# Shaping a minibinder for FolD, one trial at a time

The target is bifunctional protein FolD, an enzyme of folate metabolism, from Orientia tsutsugamushi.

Target sequence: MTVIMDGKKLAELRLIETKNDLLALKDKYQITVKLVIILVGNNDASLIYVNNKVAKAKAIGMDSEIIRLFEFIEEKKLFSVIDDLNCDSTVHGIIVQLPLPPHIDALKLFARIDSRKDVDGLNPINIGYLNIGANQGLIPCTALGCIDLLQYYVTGLKGKHVVVIGKSNIVGKPLSALLLRNSCTVTICHSATVDLALHTRTADIVISAVGKANFLTDKHFSGNLAFIDVGISHIYDLQTHKRKLVGDGDFLKIKDLVKFITPVPGGVGPMTVAYLLKNTLTAAKLIYASIIDNDNEKRLC

The site lies mainly on two FolD loops, Phe70 to Glu74 and Pro101 to His103, which mix ring-shaped side chains with acidic ones. Facing them are helices 1 and 4 of a 69-residue minibinder.

Starting binder sequence: MSLIEEGYESIKKVLSPKAREILRKLMELYREGKKEAIEAQRQEIDENLSPKDRKIVKSFEKALLEELQ

Predicted complex (target, then binder):
């Protein structure tokens, strides 16, 4: 009865579409699309995420490069690296793997990345475009992934009541803006929300991006249309004596109380990577289209 | 100059005067190889710095201790 929203499978479909579009760009315009990932320091989880992104890029014919920087790099030197990438016509997407060391001002860093190459959608210019509904901005990948899962499995978002749990700049806020753009009624919940279950039980769709293992249980659901679990946490499994990935929701307790549910792993995570690469393709197309439309237009570098 | 010395010069620029004093002392102990004395500074770091400065200085202290292993 409950349908699993298979994000791994949908991400593979989207990666194939992106691969075909990459081949078309290369055949028609001799463009090879390139993503650069800046990794500051030696966070173990960050390296795993970066290597996965590189592997997926390579698999679809996108060039990629990892720039690894010393944990205590001077902020000025980091900005110089970004400035060089902004001016490099072979680079179409730039991301900085989070978390950043505490001495680096994240807002200044995101603002420094050229908004046209900001494929994570974290530059204030792109955040602004998303919030006003402009079509020229790049949108954060996880928000795009959540919307795609909903549109693929749950026909029609218009008029649906969606509860978003989490108000971060990287997931909750951009997702809420994108849901509004899709004509949803959006309730944003967070740690100060009184009676969270009242909000979640009355919603058509619940999307959770808190990052707290098994935070949501059967108490929070009552025959909802869908649950999208954005959270990723590690817990110790007493039965297997191994660490495993879990989401914000207690999957086994929730699955029979909703019609559509994402798993963790294999739900939102794969979609986030697919949309990172699609955003990089989009960035390359937009940059190239600007050049074609204005032969004499000069970029500021 | 070593990466640790470069890091020291970089992060001191963003710290309050009190945090810079603590950082300078950590560097003196590091250059003398005094691992246990570096660890002994944790209470002062925890008690005397703003949340932002504390986080930066603790991160650097960890790097100093790892380099001395």
């Amino acid at each position: 009865m409950t349908v699993i929203m298979d994000g791994k499978k949908l991400a593979e479909l989207r990666l194939i579409e992106t691969k075909n579009d990459l081949l078309a760009l290369k055949d028609k315009y001799q463009i090879t699309v390139k993503l650069v990932i800046i990794l500051v320091g030696n966070n173990d989880a960050s390296l795993i995420y970066v290597n996965n992104k590189v592997a997926k890029a390579k698999a679809i014919g996108m060039d990629s490069e990892i720039i690894r920087l010393f944990e205590f790099i001077e902020e000025k030197k980091l900005f110089s690296v970004i400035d060089d990438l902004n001016c490099d016509s072979t680079v179409h997407g730039i991301i900085v793997q989070l978390p950043l060391p505490p001495h680096i001002d994240a807002l200044k860093l995101f603002a420094r990345i050229d908004s046209r190459k900001d494929v994570d959608g974290l530059n204030p210019i792109n955040i602004g475009y998303l919030n006003i509904g402009a079509n020229q901005g790049l949108i954060p990948c996880t928000a795009l992934g959540c919307i795609d899962l909903l549109q693929y499995y749950v026909t029609g978002l218009k008029g649906k009541h969606v509860v978003v749990i989490g108000k971060s700049n990287i997931v909750g806020k951009p997702l809420s803006a994108l849901l509004l753009r899709n004509s949803c009624t959006v309730t944003i919940c967070h740690s100060a929300t009184v009676d969270l279950a009242l909000h979640t039980r009355t919603a058509d769709i619940v999307i959770s991006a808190v990052g707290k293992a098994n935070f949501l249980t059967d108490k929070h659901f009552s025959g909802n249309l869908a649950f999208i679990d954005v959270g990723i946490s590690h817990i110790y499994d007493l039965q297997t004596h191994k660490r495993k990935l879990v989401g914000d929701g207690d999957f086994l307790k929730i699955k029979d109380l909703v019609k559509f549910i994402t798993p963790v792993p294999g739900g939102v995570g794969p979609m986030t990577v697919a949309y990172l690469l699609k955003n990089t393709l989009t960035a390359a197309k937009l940059i190239y289209a600007s050049i074609i439309d204005n032969d004499n237009e000069k970029r500021l570098c | 100059m070593s990466l640790i010395e470069e890091g020291y010069e970089s992060i001191k620029k963003v710290l309050s005067p009190k945090a810079r004093e603590i950082l300078r002392k950590l560097m003196e102990l590091y250059r003398e190889g005094k691992k246990e004395a570096i660890e002994a500074q944790r209470q002062e770091i925890d008690e005397n710095l703003s949340p932002k400065d504390r986080k930066i200085v603790k991160s650097f202290e960890k790097a100093l201790l790892e380099e001395l292993q």

All structures and outcomes here come from computation, not experiment. Each trial alters the working design, meaning the best binder so far.

## 1. I56K

Problem: Binder Ile56, in helix 4, rests against FolD's Pro102 and His103. Does I56K help or hurt?

Solution: It is predicted to hurt, so Ile56 stays. The variant cannot be placed reliably on the target, perhaps because lysine brings a charge to a spot suited to hydrophobic packing.

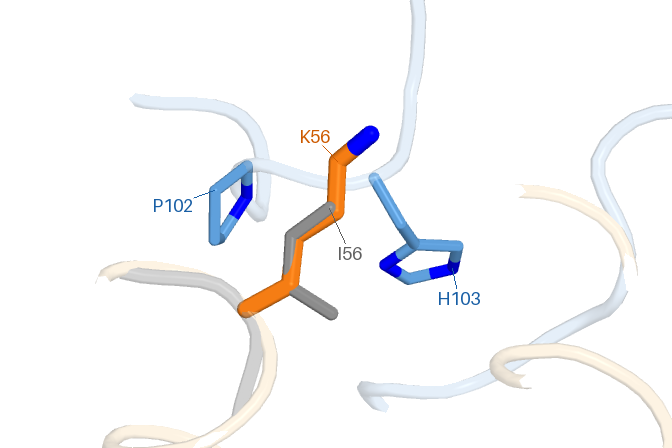
I56K laid onto the earlier design's pose, with the old side chain gray, the new one orange, and target Pro102 and His103 blue. These views use one predicted model apiece and draw its polar contacts as dashes; the description keeps to bonds found in a majority of the models.

## 2. I4S

Problem: Binder Ile4, in helix 1, only grazes FolD's Phe70. Is I4S likely to strengthen binding?

Solution: No, the prediction is neutral, and Ile4 remains. Serine makes no lasting target contact, but there was probably little to lose.

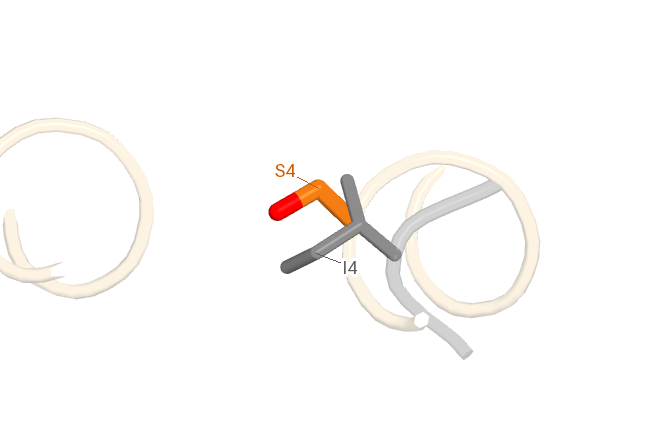
I4S, with no target residue near enough to draw.

## 3. K13L

Problem: Binder Lys13, in helix 1, forms a salt bridge with FolD's Glu74. Should K13L be considered a gain-of-binding variant?

Solution: No, it is predicted to lose binding, so Lys13 stays. No convincing bound arrangement emerges. Leucine cannot pair with a carboxylate, which suggests the charge helps anchor this helix.

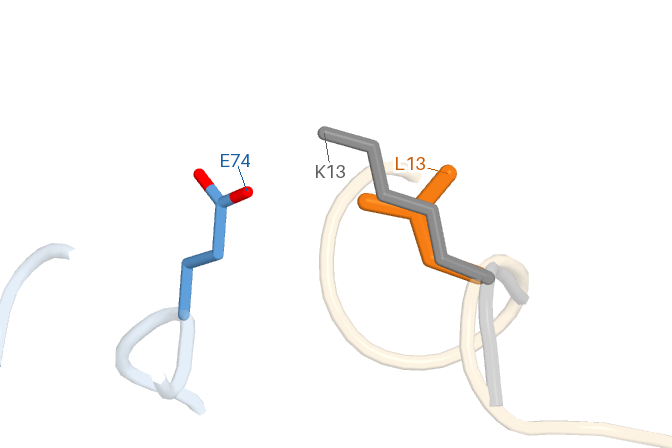
K13L beside target Glu74.

## 4. S59Y

Problem: Binder Ser59, in helix 4, hydrogen-bonds to FolD's Glu71. Does S59Y help or hurt?

Solution: It helps in the prediction and joins the working design. Tyrosine still hydrogen-bonds to Glu71 and also presses against the target's Glu71, Phe72, Pro101 and Pro102. Its ring probably fills space between the loops that serine leaves empty.

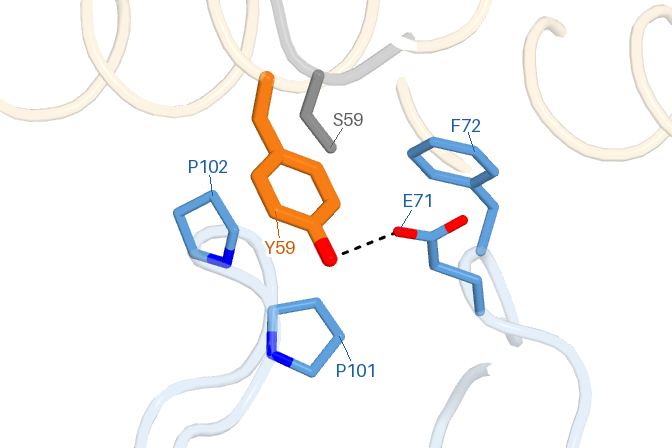
S59Y among target Glu71, Phe72, Pro101 and Pro102.

## 5. L3Y

Problem: Binder Leu3, early in helix 1, leans on FolD's Phe70. Is L3Y likely to strengthen binding?

Solution: No, computed binding is about the same, so Leu3 stays. Tyrosine keeps the Phe70 contact, reaches target Phe72 and hydrogen-bonds to Glu71. Meanwhile, binder Ser10 loses its packing against target Glu74, so gains and losses may cancel.

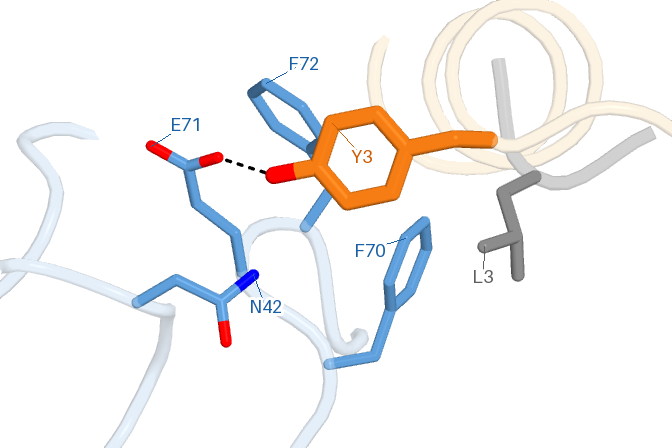
L3Y with target Asn42, Phe70, Glu71 and Phe72.

## 6. K55E and Y59F

Problem: In binder helix 4, Lys55 touches FolD's Pro102, while Tyr59 spans both loops and hydrogen-bonds to target Glu71. Should K55E with Y59F be considered a gain-of-binding variant?

Solution: No, it loses predicted binding, and both changes are dropped. The new side chains keep the same packing partners, but phenylalanine lacks the hydroxyl that bonds to Glu71. That loss, the charge reversal at position 55, or both could be responsible.

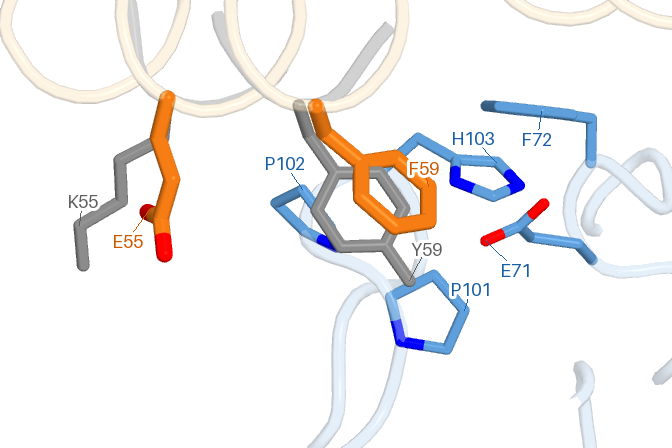
K55E and Y59F with target Glu71, Phe72, Pro101, Pro102 and His103.

## 7. Y59S and E61L

Problem: Binder Tyr59 bridges the target loops, while its helix 4 neighbor Glu61 has no regular partner on FolD. Does Y59S with E61L help or hurt?

Solution: The pair is predicted to hurt and is set aside. Ser59 merely brushes target Glu71, Phe72 and Pro102, and Leu61 finds no stable contact. The missing ring is the likelier cause, though this trial cannot separate the changes.

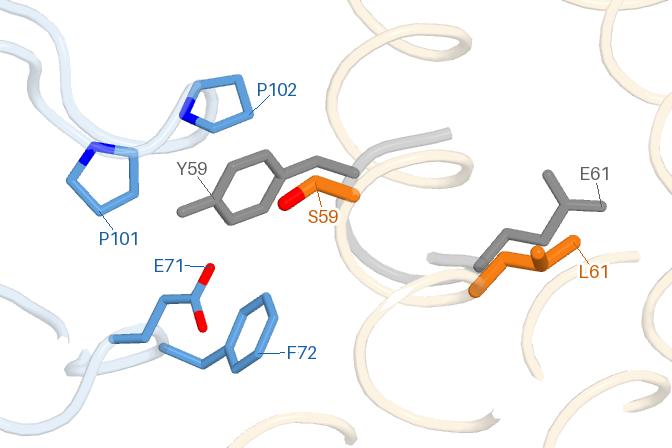
Y59S and E61L with target Glu71, Phe72, Pro101 and Pro102.

## 8. Y8A and E61M

Problem: Neither Tyr8 in binder helix 1 nor Glu61 in helix 4 consistently touches FolD. Is Y8A with E61M likely to strengthen binding?

Solution: Yes, the prediction improves, and both enter the working design. Neither new residue engages the target. Elsewhere, binder Val14 gains contact with target His103, while binder Ile11 loses contact with target Phe72. The helices may settle differently, but the contacts do not clearly explain the gain or say which change matters.

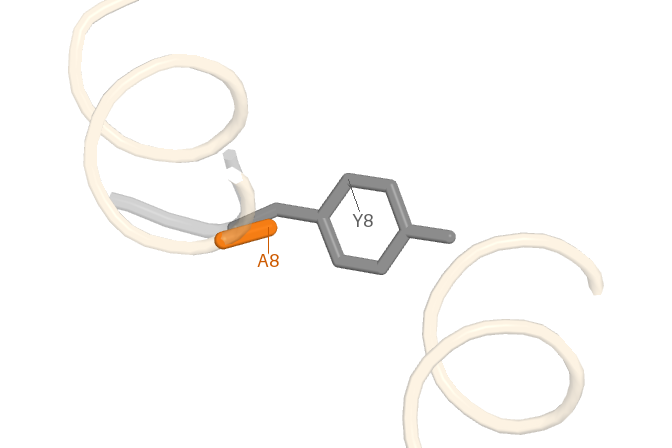
Y8A, with no target residue close enough to show.

## 9. V14T

Problem: Binder Val14, in helix 1, now sits against FolD's His103. Should V14T be considered a gain-of-binding variant?

Solution: No, modelled binding weakens, so Val14 stays. Threonine only skims His103. It is similar in shape to valine but trades a methyl for a hydroxyl, so this contact seems to favor a nonpolar surface.

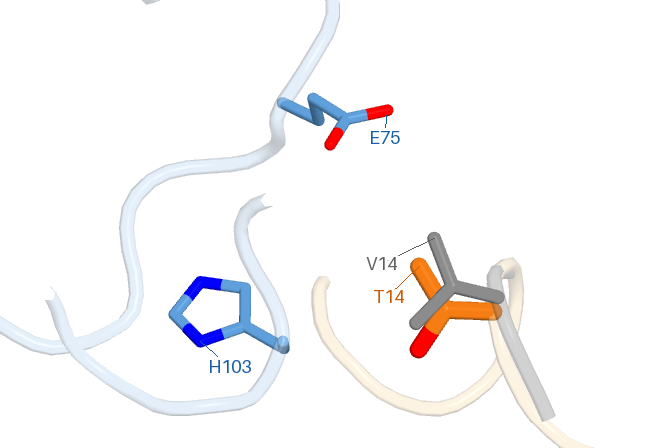
V14T near target Glu75 and His103.

## 10. Y59S

Problem: Binder Tyr59 still hydrogen-bonds to FolD's Glu71 and lies against both loops. Does Y59S alone help or hurt?

Solution: It hurts predicted binding, and Tyr59 is kept. Serine retains only the packing against target Pro102. With no second change involved, this supports the idea that tyrosine's bulk and reach matter here.

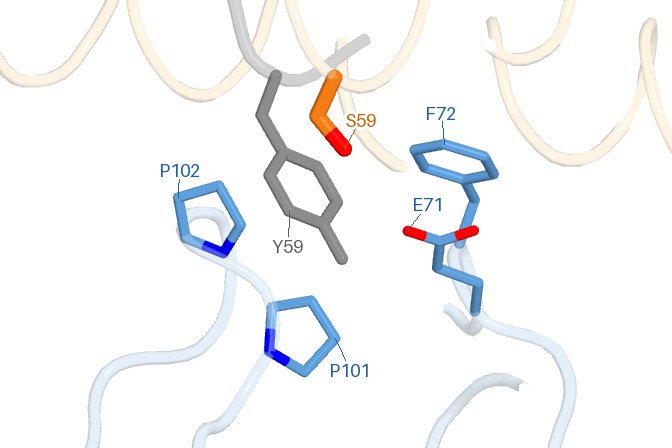
Y59S with target Glu71, Phe72, Pro101 and Pro102.

## 11. K13M

Problem: Binder Lys13 lies along FolD's Glu74 and pairs with its charge. Is K13M likely to strengthen binding?

Solution: No, it is expected to weaken it, so Lys13 remains. Methionine loses the salt bridge and hardly meets Glu74. It is long and flexible like lysine but uncharged like leucine, which again points to the positive charge.

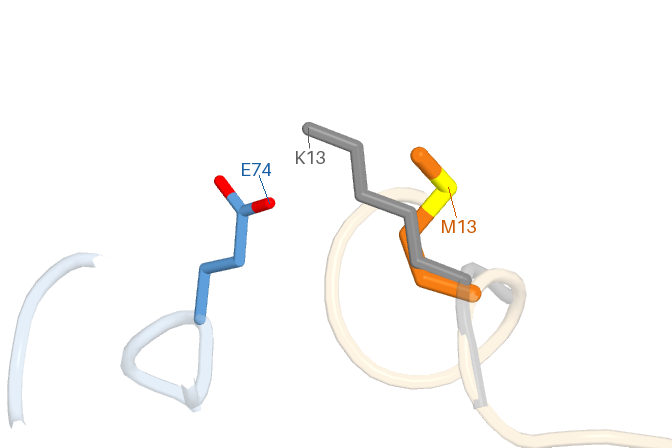
K13M beside target Glu74.

## 12. K55R

Problem: Binder Lys55 rests on FolD's Pro102. Should K55R be considered a gain-of-binding variant?

Solution: No, the predicted effect is neutral, and Lys55 stays. Arginine keeps the charge but touches Pro102 only lightly, suggesting that close packing here contributes little.

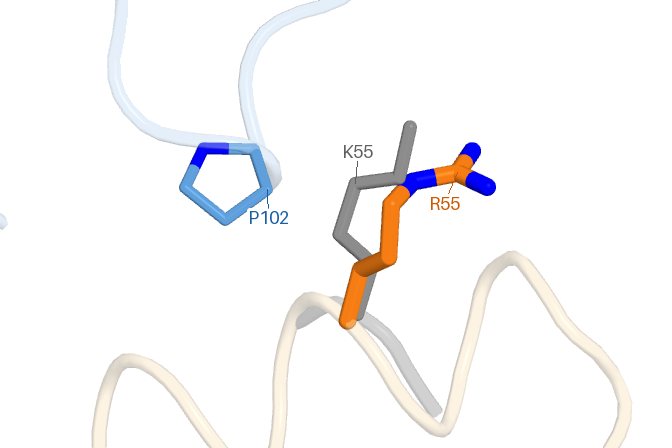
K55R beside target Pro102.

## 13. S10N

Problem: Binder Ser10, in helix 1, hydrogen-bonds to the backbone of FolD's Phe72 and contacts Glu74. Does S10N help or hurt?

Solution: It is predicted to help and joins the working design. Asparagine preserves both interactions and adds packing against target Ile73, while binder Ile11 regains target Phe72. The longer polar side chain probably fits the loop more fully without sacrificing the backbone bond.

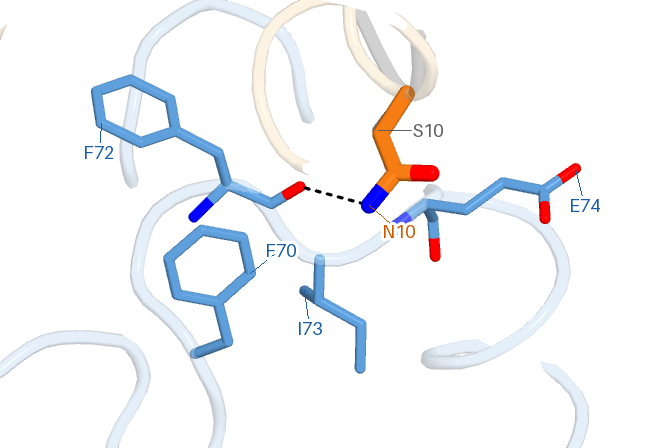
S10N with target Phe70, Phe72, Ile73 and Glu74.

## 14. I4Q and Y59W

Problem: Binder Ile4 now grazes FolD's Phe72, while binder Tyr59 spans the loops and bonds to target Glu71. Is I4Q with Y59W likely to strengthen binding?

Solution: No, predicted binding is far weaker, and neither change is kept. The variant has no dependable placement on FolD. Tryptophan lacks tyrosine's hydroxyl and may be too bulky. Position 4 tolerated serine earlier, but glutamine could still share the blame.

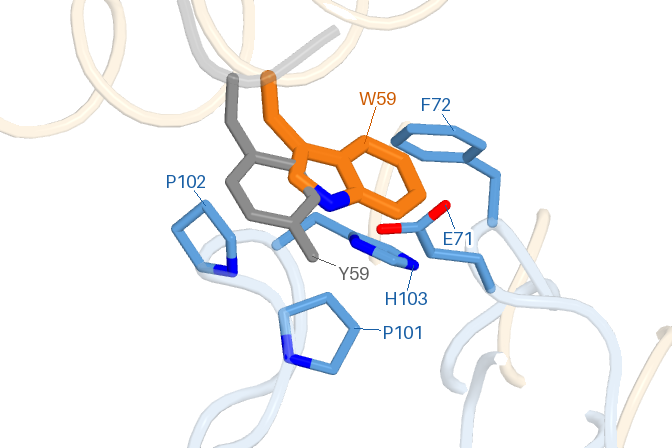
Y59W laid onto the earlier design's pose, with target Glu71, Phe72, Pro101, Pro102 and His103.

## 15. G7L

Problem: Binder Gly7, in helix 1, makes faint contact with FolD's Phe70 and Phe72. Should G7L be considered a gain-of-binding variant?

Solution: No, the computed loss of binding is large, so Gly7 stays. No reliable complex is predicted. Glycine probably lets the helix approach the loop closely, leaving no room for leucine. A faint contact need not mean there is a cavity to fill.

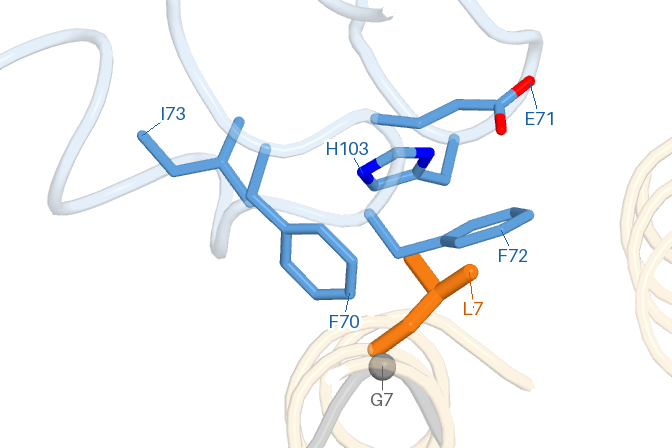
G7L laid onto the earlier design's pose, with target Phe70, Glu71, Phe72, Ile73 and His103.

## What FolD wants from a binder

The best design comes from trial 13 and carries Y8A, S10N, S59Y and E61M. It is predicted to bind far better than the starting design, with a confidently modelled interface.

Final binder sequence: MSLIEEGAENIKKVLSPKAREILRKLMELYREGKKEAIEAQRQEIDENLSPKDRKIVKYFMKALLEELQ

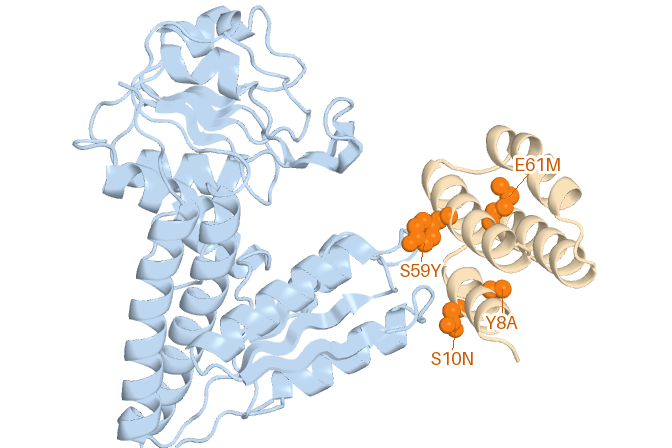
The final complex, with the target pale blue, the binder pale orange, and side chains that differ from the start as orange spheres.

On binder helix 4, the predictions favor tyrosine at position 59, whose ring spans both loops while it hydrogen-bonds to target Glu71. Hydrophobic Ile56 covers target Pro102 and His103. Binder Phe60 and Ala63, both untested, meet target Phe72.

On helix 1, they favor Asn10 for the backbone of target Phe72, positively charged Lys13 for target Glu74, and nonpolar Val14 for target His103. Binder Leu3 and Ile11 add hydrophobic packing. Ala8 and Met61 are favored as a pair, despite making no consistent target contact.

The predictions argue against bulk at position 7, lysine at 56, threonine at 14, uncharged replacements at 13 and serine at 59. Phenylalanine and tryptophan at 59 also fare poorly, though each appears only alongside another change. Positions 3, 4 and 55 tolerate the single changes tried, with no predicted gain.